Reshaping an antibody interface against TherJR_2591

The starting design is an antibody Fv set against a largely helical surface of TherJR_2591, a UPF0342 protein from Thermincola. Every structure and binding effect here is a computer model's estimate, and none has been measured.

Target sequence: MNVYDLAHNLARAIRENEYYKEFARAKKLIDGDAEAKKILTDFRNRQMEVEKARLLGQKPPADKMEALHKMQEIITANQKIKSYLEAEFKFGRLMADIQKIIGEGLDLFEKNA

Starting design: VH: EVKLHQSGAELVNPGASVKISCKAPGYISYKDYIEWVKQRPGHGLEWIGEINAFLRKKNYNEKFKDKATFTADTSSNTAYMQLSSLTSDDSAVYYCAKNEWLYWGQGTTVTVSS VL: DIELTQSPSSMYASLGERVTITCKASQDIGHFLNWFQQKPGKSPKTLIYHAFRLKDGVPSRFSGSGSGQDYSLIISSLEFEDMGIYYCLQDFSKEKTFGGGTKLELK

Predicted structure:
Amino acid sequence: MNVYDLAHNLARAIRENEYYKEFARAKKLIDGDAEAKKILTDFRNRQMEVEKARLLGQKPPADKMEALHKMQEIITANQKIKSYLEAEFKFGRLMADIQKIIGEGLDLFEKNA
Amino acid sequence: EVKLHQSGAELVNPGASVKISCKAPGYISYKDYIEWVKQRPGHGLEWIGEINAFLRKKNYNEKFKDKATFTADTSSNTAYMQLSSLTSDDSAVYYCAKNEWLYWGQGTTVTVSS
Amino acid sequence: DIELTQSPSSMYASLGERVTITCKASQDIGHFLNWFQQKPGKSPKTLIYHAFRLKDGVPSRFSGSGSGQDYSLIISSLEFEDMGIYYCLQDFSKEKTFGGGTKLELK
């Protein structure tokens, strides 16, 4: 058994997956649209501000929450960004599952028995 | 444990409408889908549909697309399901769920009087 | 729609017994299968998500396995509190579907 051939096969299977294809397509449309890119970057920064407060055990500041909420209108009015966010989440879920399968399938960690 | 809070039981007349609420204790992000589920007495679970409140994206089970209408308010972290043209077949417990089915509401019993 | 067939529809088991409940999908669902437990008058409770991931707080005697079309929920040593109805759900397709349920009763 050649582990490198199997790794290449996995990479090929990921590239053929519909979640990857949707994410790649959505990313290409964002990359070609400077205004959409700026909006997405701003959204990411505002999300990070809220998540930082939560990770520190703090209630997110009301002004940061309001700023994030105001971006809802901008995001939902822009189909490229809306599609990108959905595709990113779905693809991220797939990749997290693949990483988990690899780790558990190797029997290198605590197991149920 | 974080739990979803649903509105109280409803007793309604045939042909009426009812609106069920499902409130999340935290904020609703663009990653959150709220799932809606029906369970008639003595029956299994039936998926009605889902809403992503932030993205305003809705997916309905074809069976329920003329029965159920989803709305949401991200500022109050609440999702809603309206059931229209109620019949006795709509008498059931209705659940909401969030975070890839990891969190469930307590259920809302709807009884359509005969 | 992707059909899920649970087996058995009901069963009896003794305390300490290993219990296996199966869920067969009509097509490959890519391990996007969840397992729930429901007790009378209560909301469903999530046990396993994404075929094999144990939800935090669920006892380690529960486990999930399978891939493609064939999935199993395993209780390694049945306890009295494990009685109830178990459901599978596929979250692979746009339209989600539940299995018909498996009623687990103490022998």

Heavy and light chain residues carry the prefixes H: and L:, target residues have none, and numbering is sequential along each chain.

The heavy chain does most of the touching. In CDR-H1, H:Y27 lies against V50, R54 and M65, and H:Y30 against F43, Q47 and L85. CDR-H2 places H:F54 on F43, Q72 and I75, with salt bridges nearby to E73 and E86. CDR-H3 reaches R93, and CDR-L2 covers the stretch from D97 to E104. Each round mutates the current lead, initially this design, and is judged against it.

What do H:Y27K, H:L55H and L:F52D do? They replace the tyrosine on V50, R54 and M65, a leucine beside K82, and a phenylalanine on I101 and E104.

Prediction: The variant scores below the starting design, and the model cannot place it reliably. Trading greasy side chains for polar ones may cost too much packing, and the aspartate could repel E104.

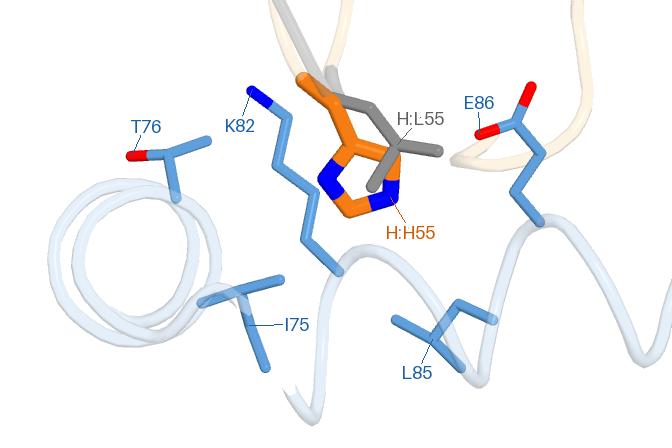
H:L55H near K82, L85 and E86, overlaid on the earlier pose, with the old side chain gray, the new one orange and target residues blue. Only one of the repeated predictions is pictured each time, with dashes for its possible hydrogen bonds; some don't hold up in repeat predictions, and the text doesn't count them.

How about H:K31R, H:L102E and L:F32K? H:K31 rests on F89, H:L102 has no steady partner, and L:F32 touches Y19.

Prediction: This set is predicted to strengthen binding and becomes the current lead. H:R31 stays on F89, H:E102 makes no lasting contact, and L:K32 forms a salt bridge with D97. That charge pair is a plausible source of the gain, though the other mutations may contribute.

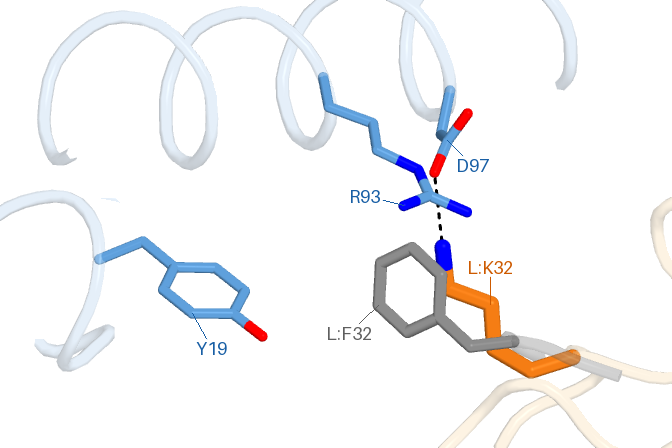
L:F32K with Y19, R93 and D97.

What follows from H:R31Q, H:L55P and H:E100N? H:R31 touches F89, and H:E100 pairs with R93. H:L55 contacts K82, L85 and E86, and its backbone hydrogen-bonds to K82.

Prediction: Binding is expected to suffer badly, and no dependable pose emerges. Proline restricts the backbone and lacks an amide hydrogen, so it may distort this part of CDR-H2.

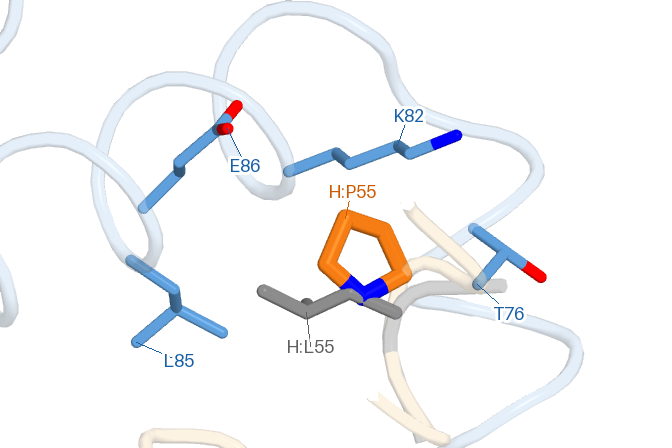
H:L55P overlaid on the earlier pose, near K82, L85 and E86.

How do H:Y27N, H:R56K and L:F52T fare? H:Y27 covers V50, R54 and M65, H:R56 pairs with E73 and touches T76, and L:F52 meets E104.

Prediction: The result scores far below the current lead. H:N27 retains only M65, H:K56 keeps T76 but loses the salt bridge, and L:T52 falls out of contact. Lysine preserves arginine's charge, but perhaps not the reach and geometry that E73 requires.

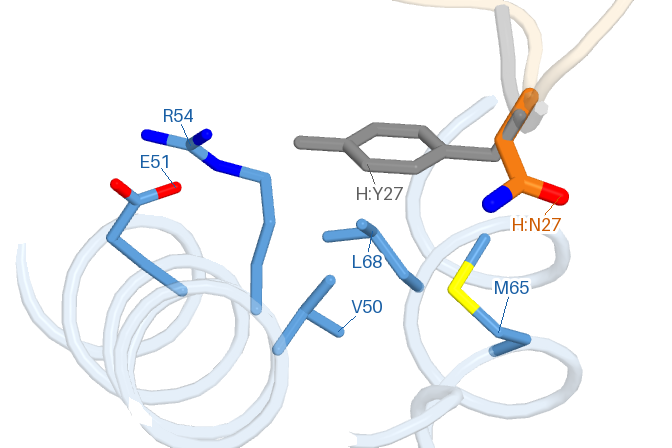
H:Y27N with V50, R54 and M65.

What if the mutations are H:R31H, H:L55Y and L:F52L? The outgoing arginine sits on F89, the leucine on K82, L85 and E86, and the phenylalanine on E104.

Prediction: They are predicted to weaken binding sharply. With the pose uncertain, contacts offer no explanation, although a tyrosine ring may be awkward to fit where leucine sat.

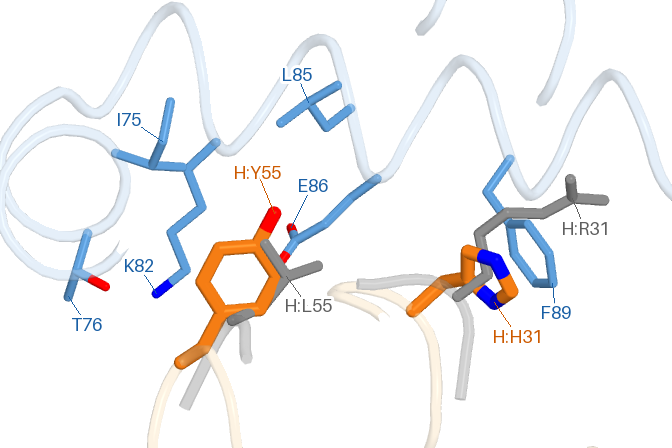
H:L55Y and H:R31H with K82, L85, E86 and F89.

What happens with H:Y30W, H:R31I and H:Y33S? H:Y30 nestles against F43, Q47 and L85 and hydrogen-bonds to R44 and E88. The other two both touch F89.

Prediction: The combination is expected to hurt. H:W30 keeps F43 and Q47 but loses L85 and the hydrogen bonds. H:I31 still meets F89, while H:S33 does not. Losing tyrosine's hydroxyl at one position and its ring at the other could both matter.

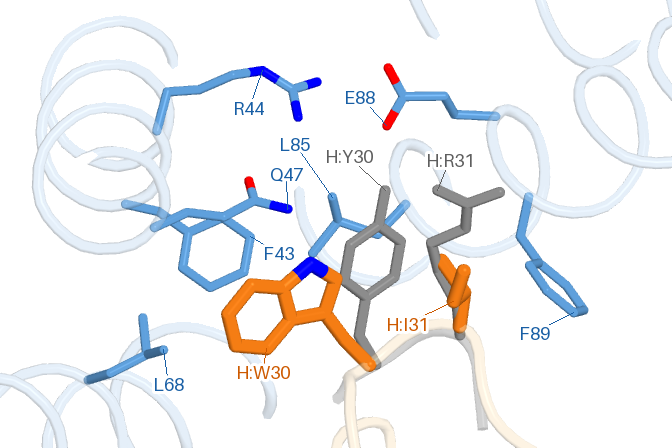
H:Y30W and H:R31I with F43, R44, Q47, E88 and F89.

Where do H:K58T, H:E100Q and H:E102K lead? Only H:E100 has a steady target partner, R93, with which it forms a salt bridge.

Prediction: The variant scores about level, so the current lead stays. H:Q100 hydrogen-bonds to R93, while H:T58 and H:K102 remain out of contact. A neutral amide seems an adequate substitute for the charge here.

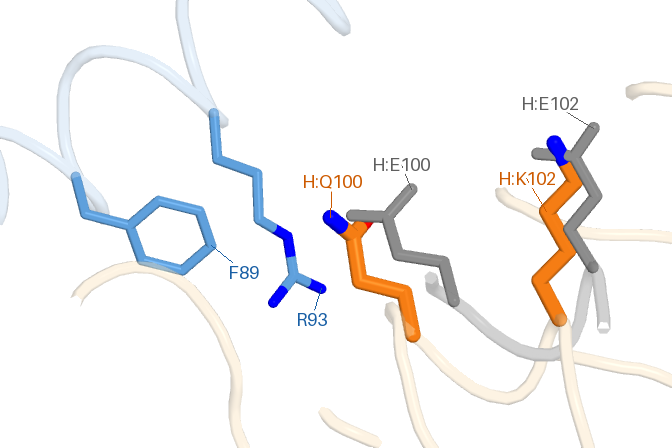
H:E100Q and H:E102K with F89 and R93.

What about H:E100Q alongside H:A53P and H:K57L? H:E100 pairs with R93, and the backbone of H:A53 bonds to Q72. H:K57 forms a salt bridge with E86 but lies near the like-charged K90.

Prediction: These mutations are predicted to boost binding, and all three carry forward. H:P53 keeps the backbone bond, and H:L57 settles against E86, F89 and K90. H:Q100 now bonds to D97 and K100, while H:E50 takes over the salt bridge to R93. H:Y33 gains R93 and H:N52 gains F89, although H:R31 leaves F89 and H:L55 loses its bond to K82. Less repulsion and better coverage of F89 may outweigh the lost charge pair with E86.

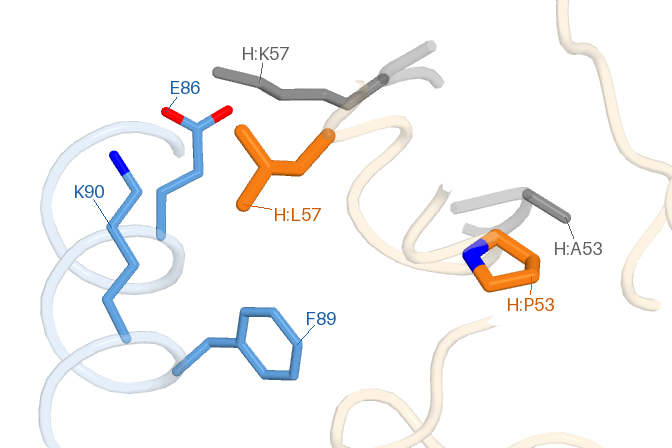
H:K57L and H:A53P with E86, F89 and K90.

How does the interface respond to H:Y33W and H:F54V? H:Y33 lies against F89 and R93. H:F54 contacts F43 and Q72, with a backbone hydrogen bond to the latter.

Prediction: A large drop in binding is expected. The pose shifts, H:W33 keeps only F89, and H:V54 merely rests on Q72. The bridge between H:E50 and R93 also breaks. Valine is probably too short to reach F43, and tryptophan may disturb the arrangement around R93.

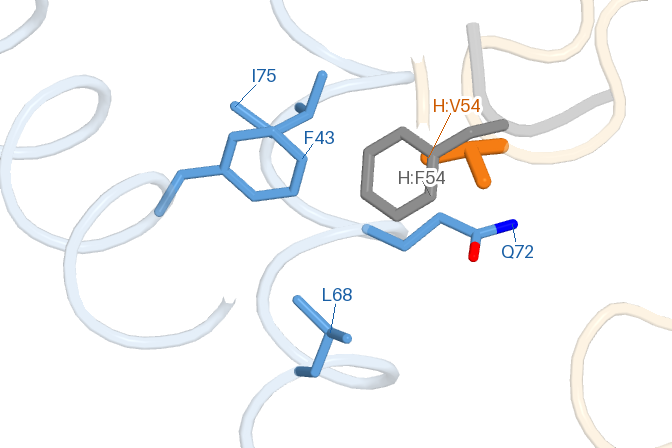
H:F54V with F43, L68, Q72 and I75.

What comes of H:Y27N, H:F54Y and L:R53Y? H:Y27 covers V50, R54 and M65 and now hydrogen-bonds to E51 and R54. H:F54 sits on F43 and Q72, and L:R53 touches E104.

Prediction: Binding is predicted to stay about the same, and nothing is adopted. H:N27 again holds only M65. H:Y54 preserves the phenylalanine's contacts and adds hydrogen bonding to the target backbone at L68, while L:Y53 reaches I101 as well as E104. These gains may offset the loss at H:27. Asparagine there is evidently tolerable in some company, so it need not explain the earlier drop.

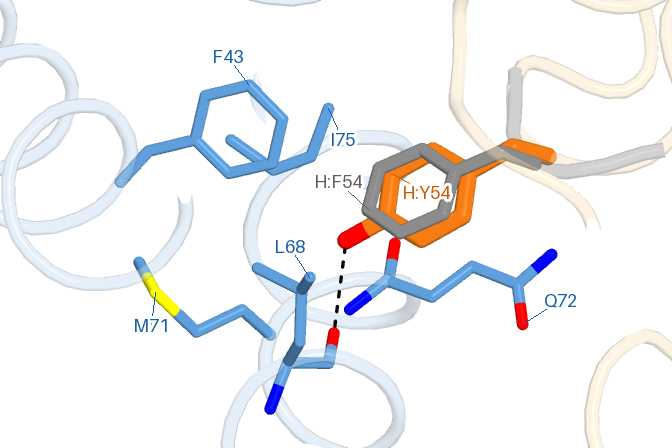
H:F54Y with F43, L68 and Q72.

What is the effect of H:F54G, L:H50Y and L:F52I? H:F54 engages F43 and Q72, L:H50 leans on D97 and K100, and L:F52 only grazes E104.

Prediction: This variant scores well below the current lead and has no trustworthy pose. Glycine removes the ring facing F43 and loosens the loop, a likely cost, though the light chain mutations may share the blame.

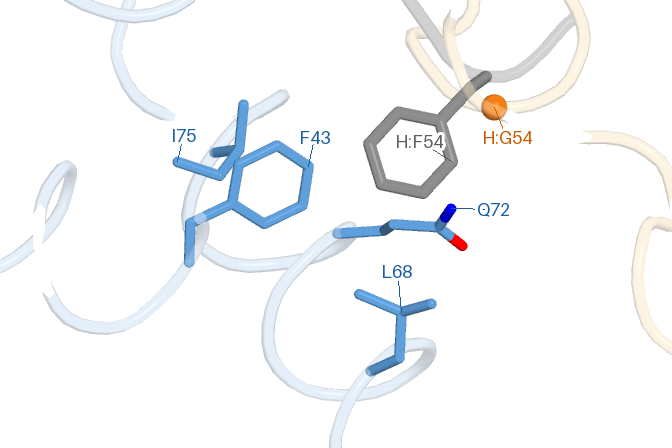
H:F54G with F43, L68, Q72 and I75.

How do H:Y27L and H:N52Q compare? The tyrosine spans V50, R54 and M65 with hydrogen bonds to E51 and R54, and the asparagine touches F89.

Prediction: The pair is predicted to diminish binding. H:L27 finds no stable partner, while H:Q52 stays on F89. H:Y30 gains contact with F89 as H:L55 loses it. Hydrophobicity alone seems insufficient at H:27, where leucine lacks tyrosine's length and hydroxyl.

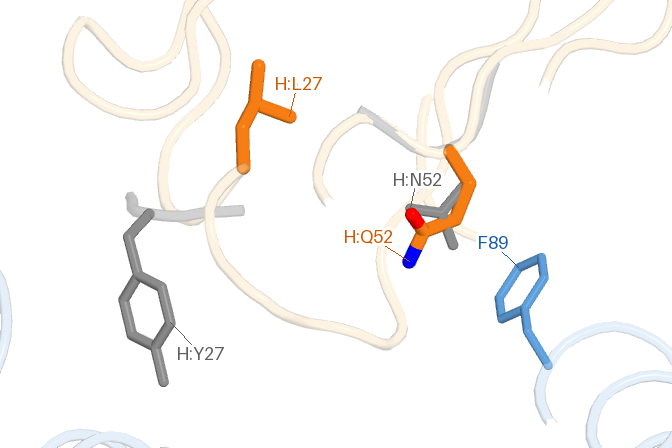
H:Y27L and H:N52Q with F89, the old binder overlaid on the new pose.

What do H:Y30T, H:N52Y and L:K32H bring? At present H:Y30 contacts F43 and Q47, H:N52 meets F89, and L:K32 pairs with D97.

Prediction: They are expected to hurt considerably. H:T30 touches F43 and L68 and bonds to Q47, and H:Y52 keeps F89 and bonds to R93. However, L:H32 scarcely reaches D97, and both H:L55 and H:L57 lose F89. The mostly neutral histidine is probably a poor partner for D97, and the bulkier H:Y52 may displace its neighbors.

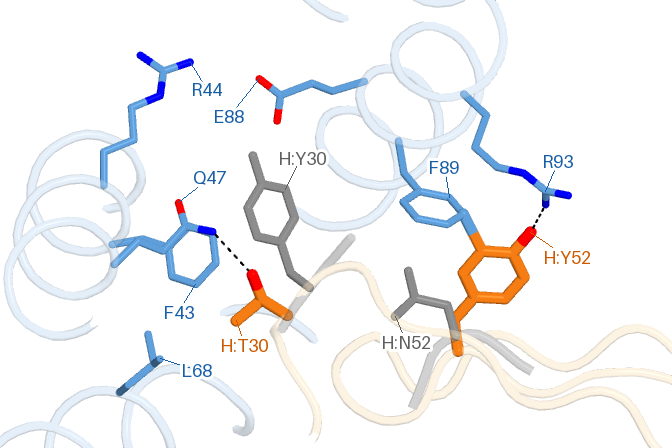
H:Y30T and H:N52Y with F43, Q47, F89 and R93.

What happens under H:F54H, H:L55I and H:R56E? These consecutive residues contact F43 and Q72, the patch of L85, E86 and F89, and E73, respectively.

Prediction: The model expects much weaker binding and cannot settle on a pose. Glutamate would turn attraction to E73 into repulsion, while histidine offers F43 a smaller, more polar ring.

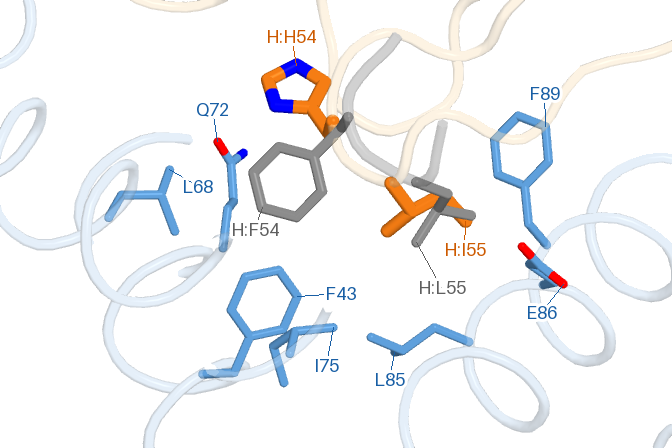
H:L55I and H:F54H with F43, Q72, L85, E86 and F89.

Where do H:Y27S, H:Y30E and H:F54L leave the design? H:Y27 covers the patch around V50, R54 and M65. H:Y30 and H:F54 share F43, and also touch Q47 and Q72, respectively.

Prediction: It falls far below the current lead, with its placement in doubt. Removing all three rings probably strips away much of the heavy chain's packing surface.

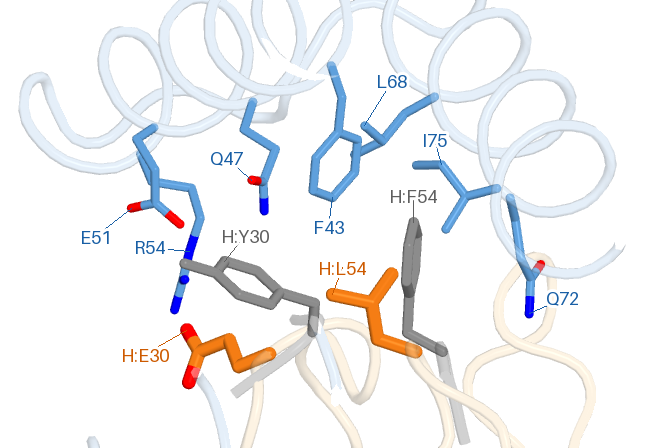
H:Y30E and H:F54L overlaid on the earlier pose, near F43, Q47 and Q72.

What about H:Y27M with H:L57F? H:Y27 rests on V50, R54 and M65 and bonds to E51 and R54, while H:L57 lies across E86, F89 and K90.

Prediction: Weaker binding is expected. H:M27 keeps V50 and M65 but loses R54 and the hydrogen bonds. H:F57 has the same partners as leucine, and H:L55 slips off F89. The extra bulk appears to buy nothing, and methionine cannot supply tyrosine's polar contacts.

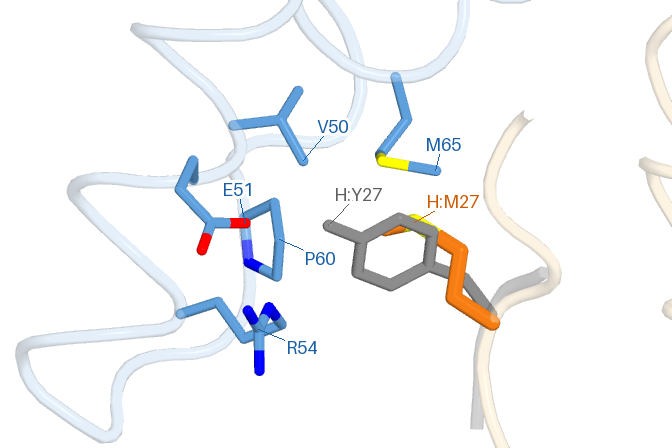
H:Y27M with V50, E51, R54 and M65.

How do H:K58T and L:R53L play out? H:K58 has no consistent target contact, and L:R53 touches E104.

Prediction: This pair is expected to help, and it becomes the current lead. H:T58 remains out of contact, while L:L53 lies against K100, I101 and E104. H:Y30 regains its bond to R44, though H:L55 loses F89. Leucine plausibly suits I101 and the hydrocarbon stems of its charged neighbors, but neither mutation is tested alone.

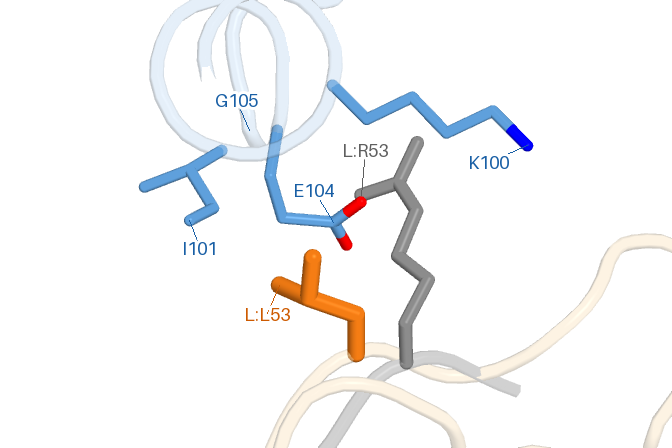
L:R53L with K100, I101 and E104.

What results from H:Y27F, H:L55Y and H:L57I? H:Y27 contacts V50, R54 and M65, H:L55 touches L85 and E86, and H:L57 meets E86 and F89.

Prediction: The set is predicted to weaken binding greatly. H:F27 keeps the old partners and adds P60, and H:I57 matches leucine's contacts. H:Y55 reaches F43, I75, L85 and F89 and bonds to Q47, but H:Y30 loses F43, L85 and its bond to R44. The new ring seems to intrude on the space H:Y30 uses, so added contacts can come at a neighbor's expense.

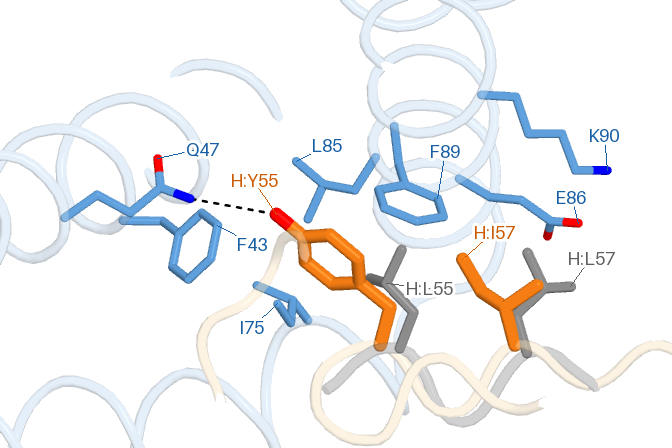
H:L55Y and H:L57I with F43, Q47, L85, E86 and F89.

The best design overall carries H:K31R, H:A53P, H:K57L, H:K58T, H:E100Q, H:L102E, L:F32K and L:R53L. It scores far above the start, with moderate confidence in the predicted interface.

Final design: VH: EVKLHQSGAELVNPGASVKISCKAPGYISYRDYIEWVKQRPGHGLEWIGEINPFLRLTNYNEKFKDKATFTADTSSNTAYMQLSSLTSDDSAVYYCAKNQWEYWGQGTTVTVSS VL: DIELTQSPSSMYASLGERVTITCKASQDIGHKLNWFQQKPGKSPKTLIYHAFLLKDGVPSRFSGSGSGQDYSLIISSLEFEDMGIYYCLQDFSKEKTFGGGTKLELK

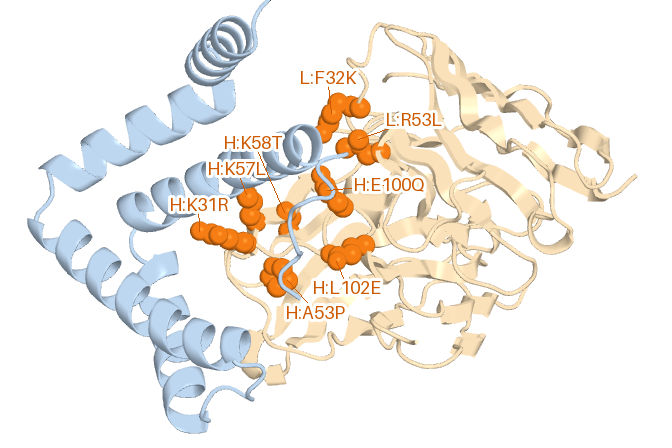
The final complex, with the target pale blue, the binder pale orange and side chains that differ from the start as orange spheres.

What does this target want? Since mutations come in groups, advice on any single position is an inference. The predictions favor rings around F43: tyrosine at H:30, which also bonds to R44 and E88, and phenylalanine or perhaps tyrosine at H:54. They favor tyrosine at H:27 for V50, R54 and M65, though its loss can apparently be offset, and at H:33 for F89 and R93. Leucine suits H:55 and H:57 along L85, E86 and F89, and L:53 beside I101. For charged partners, they favor H:R56 opposite E73, H:E50 opposite R93 and L:K32 opposite D97, with H:Q100 and L:H50 hydrogen-bonding to D97.

The things to avoid, by these predictions, are small or non-aromatic residues at H:54, extra bulk at H:52 and H:55, proline at H:55, an acid facing E73, and a positive charge beside K90.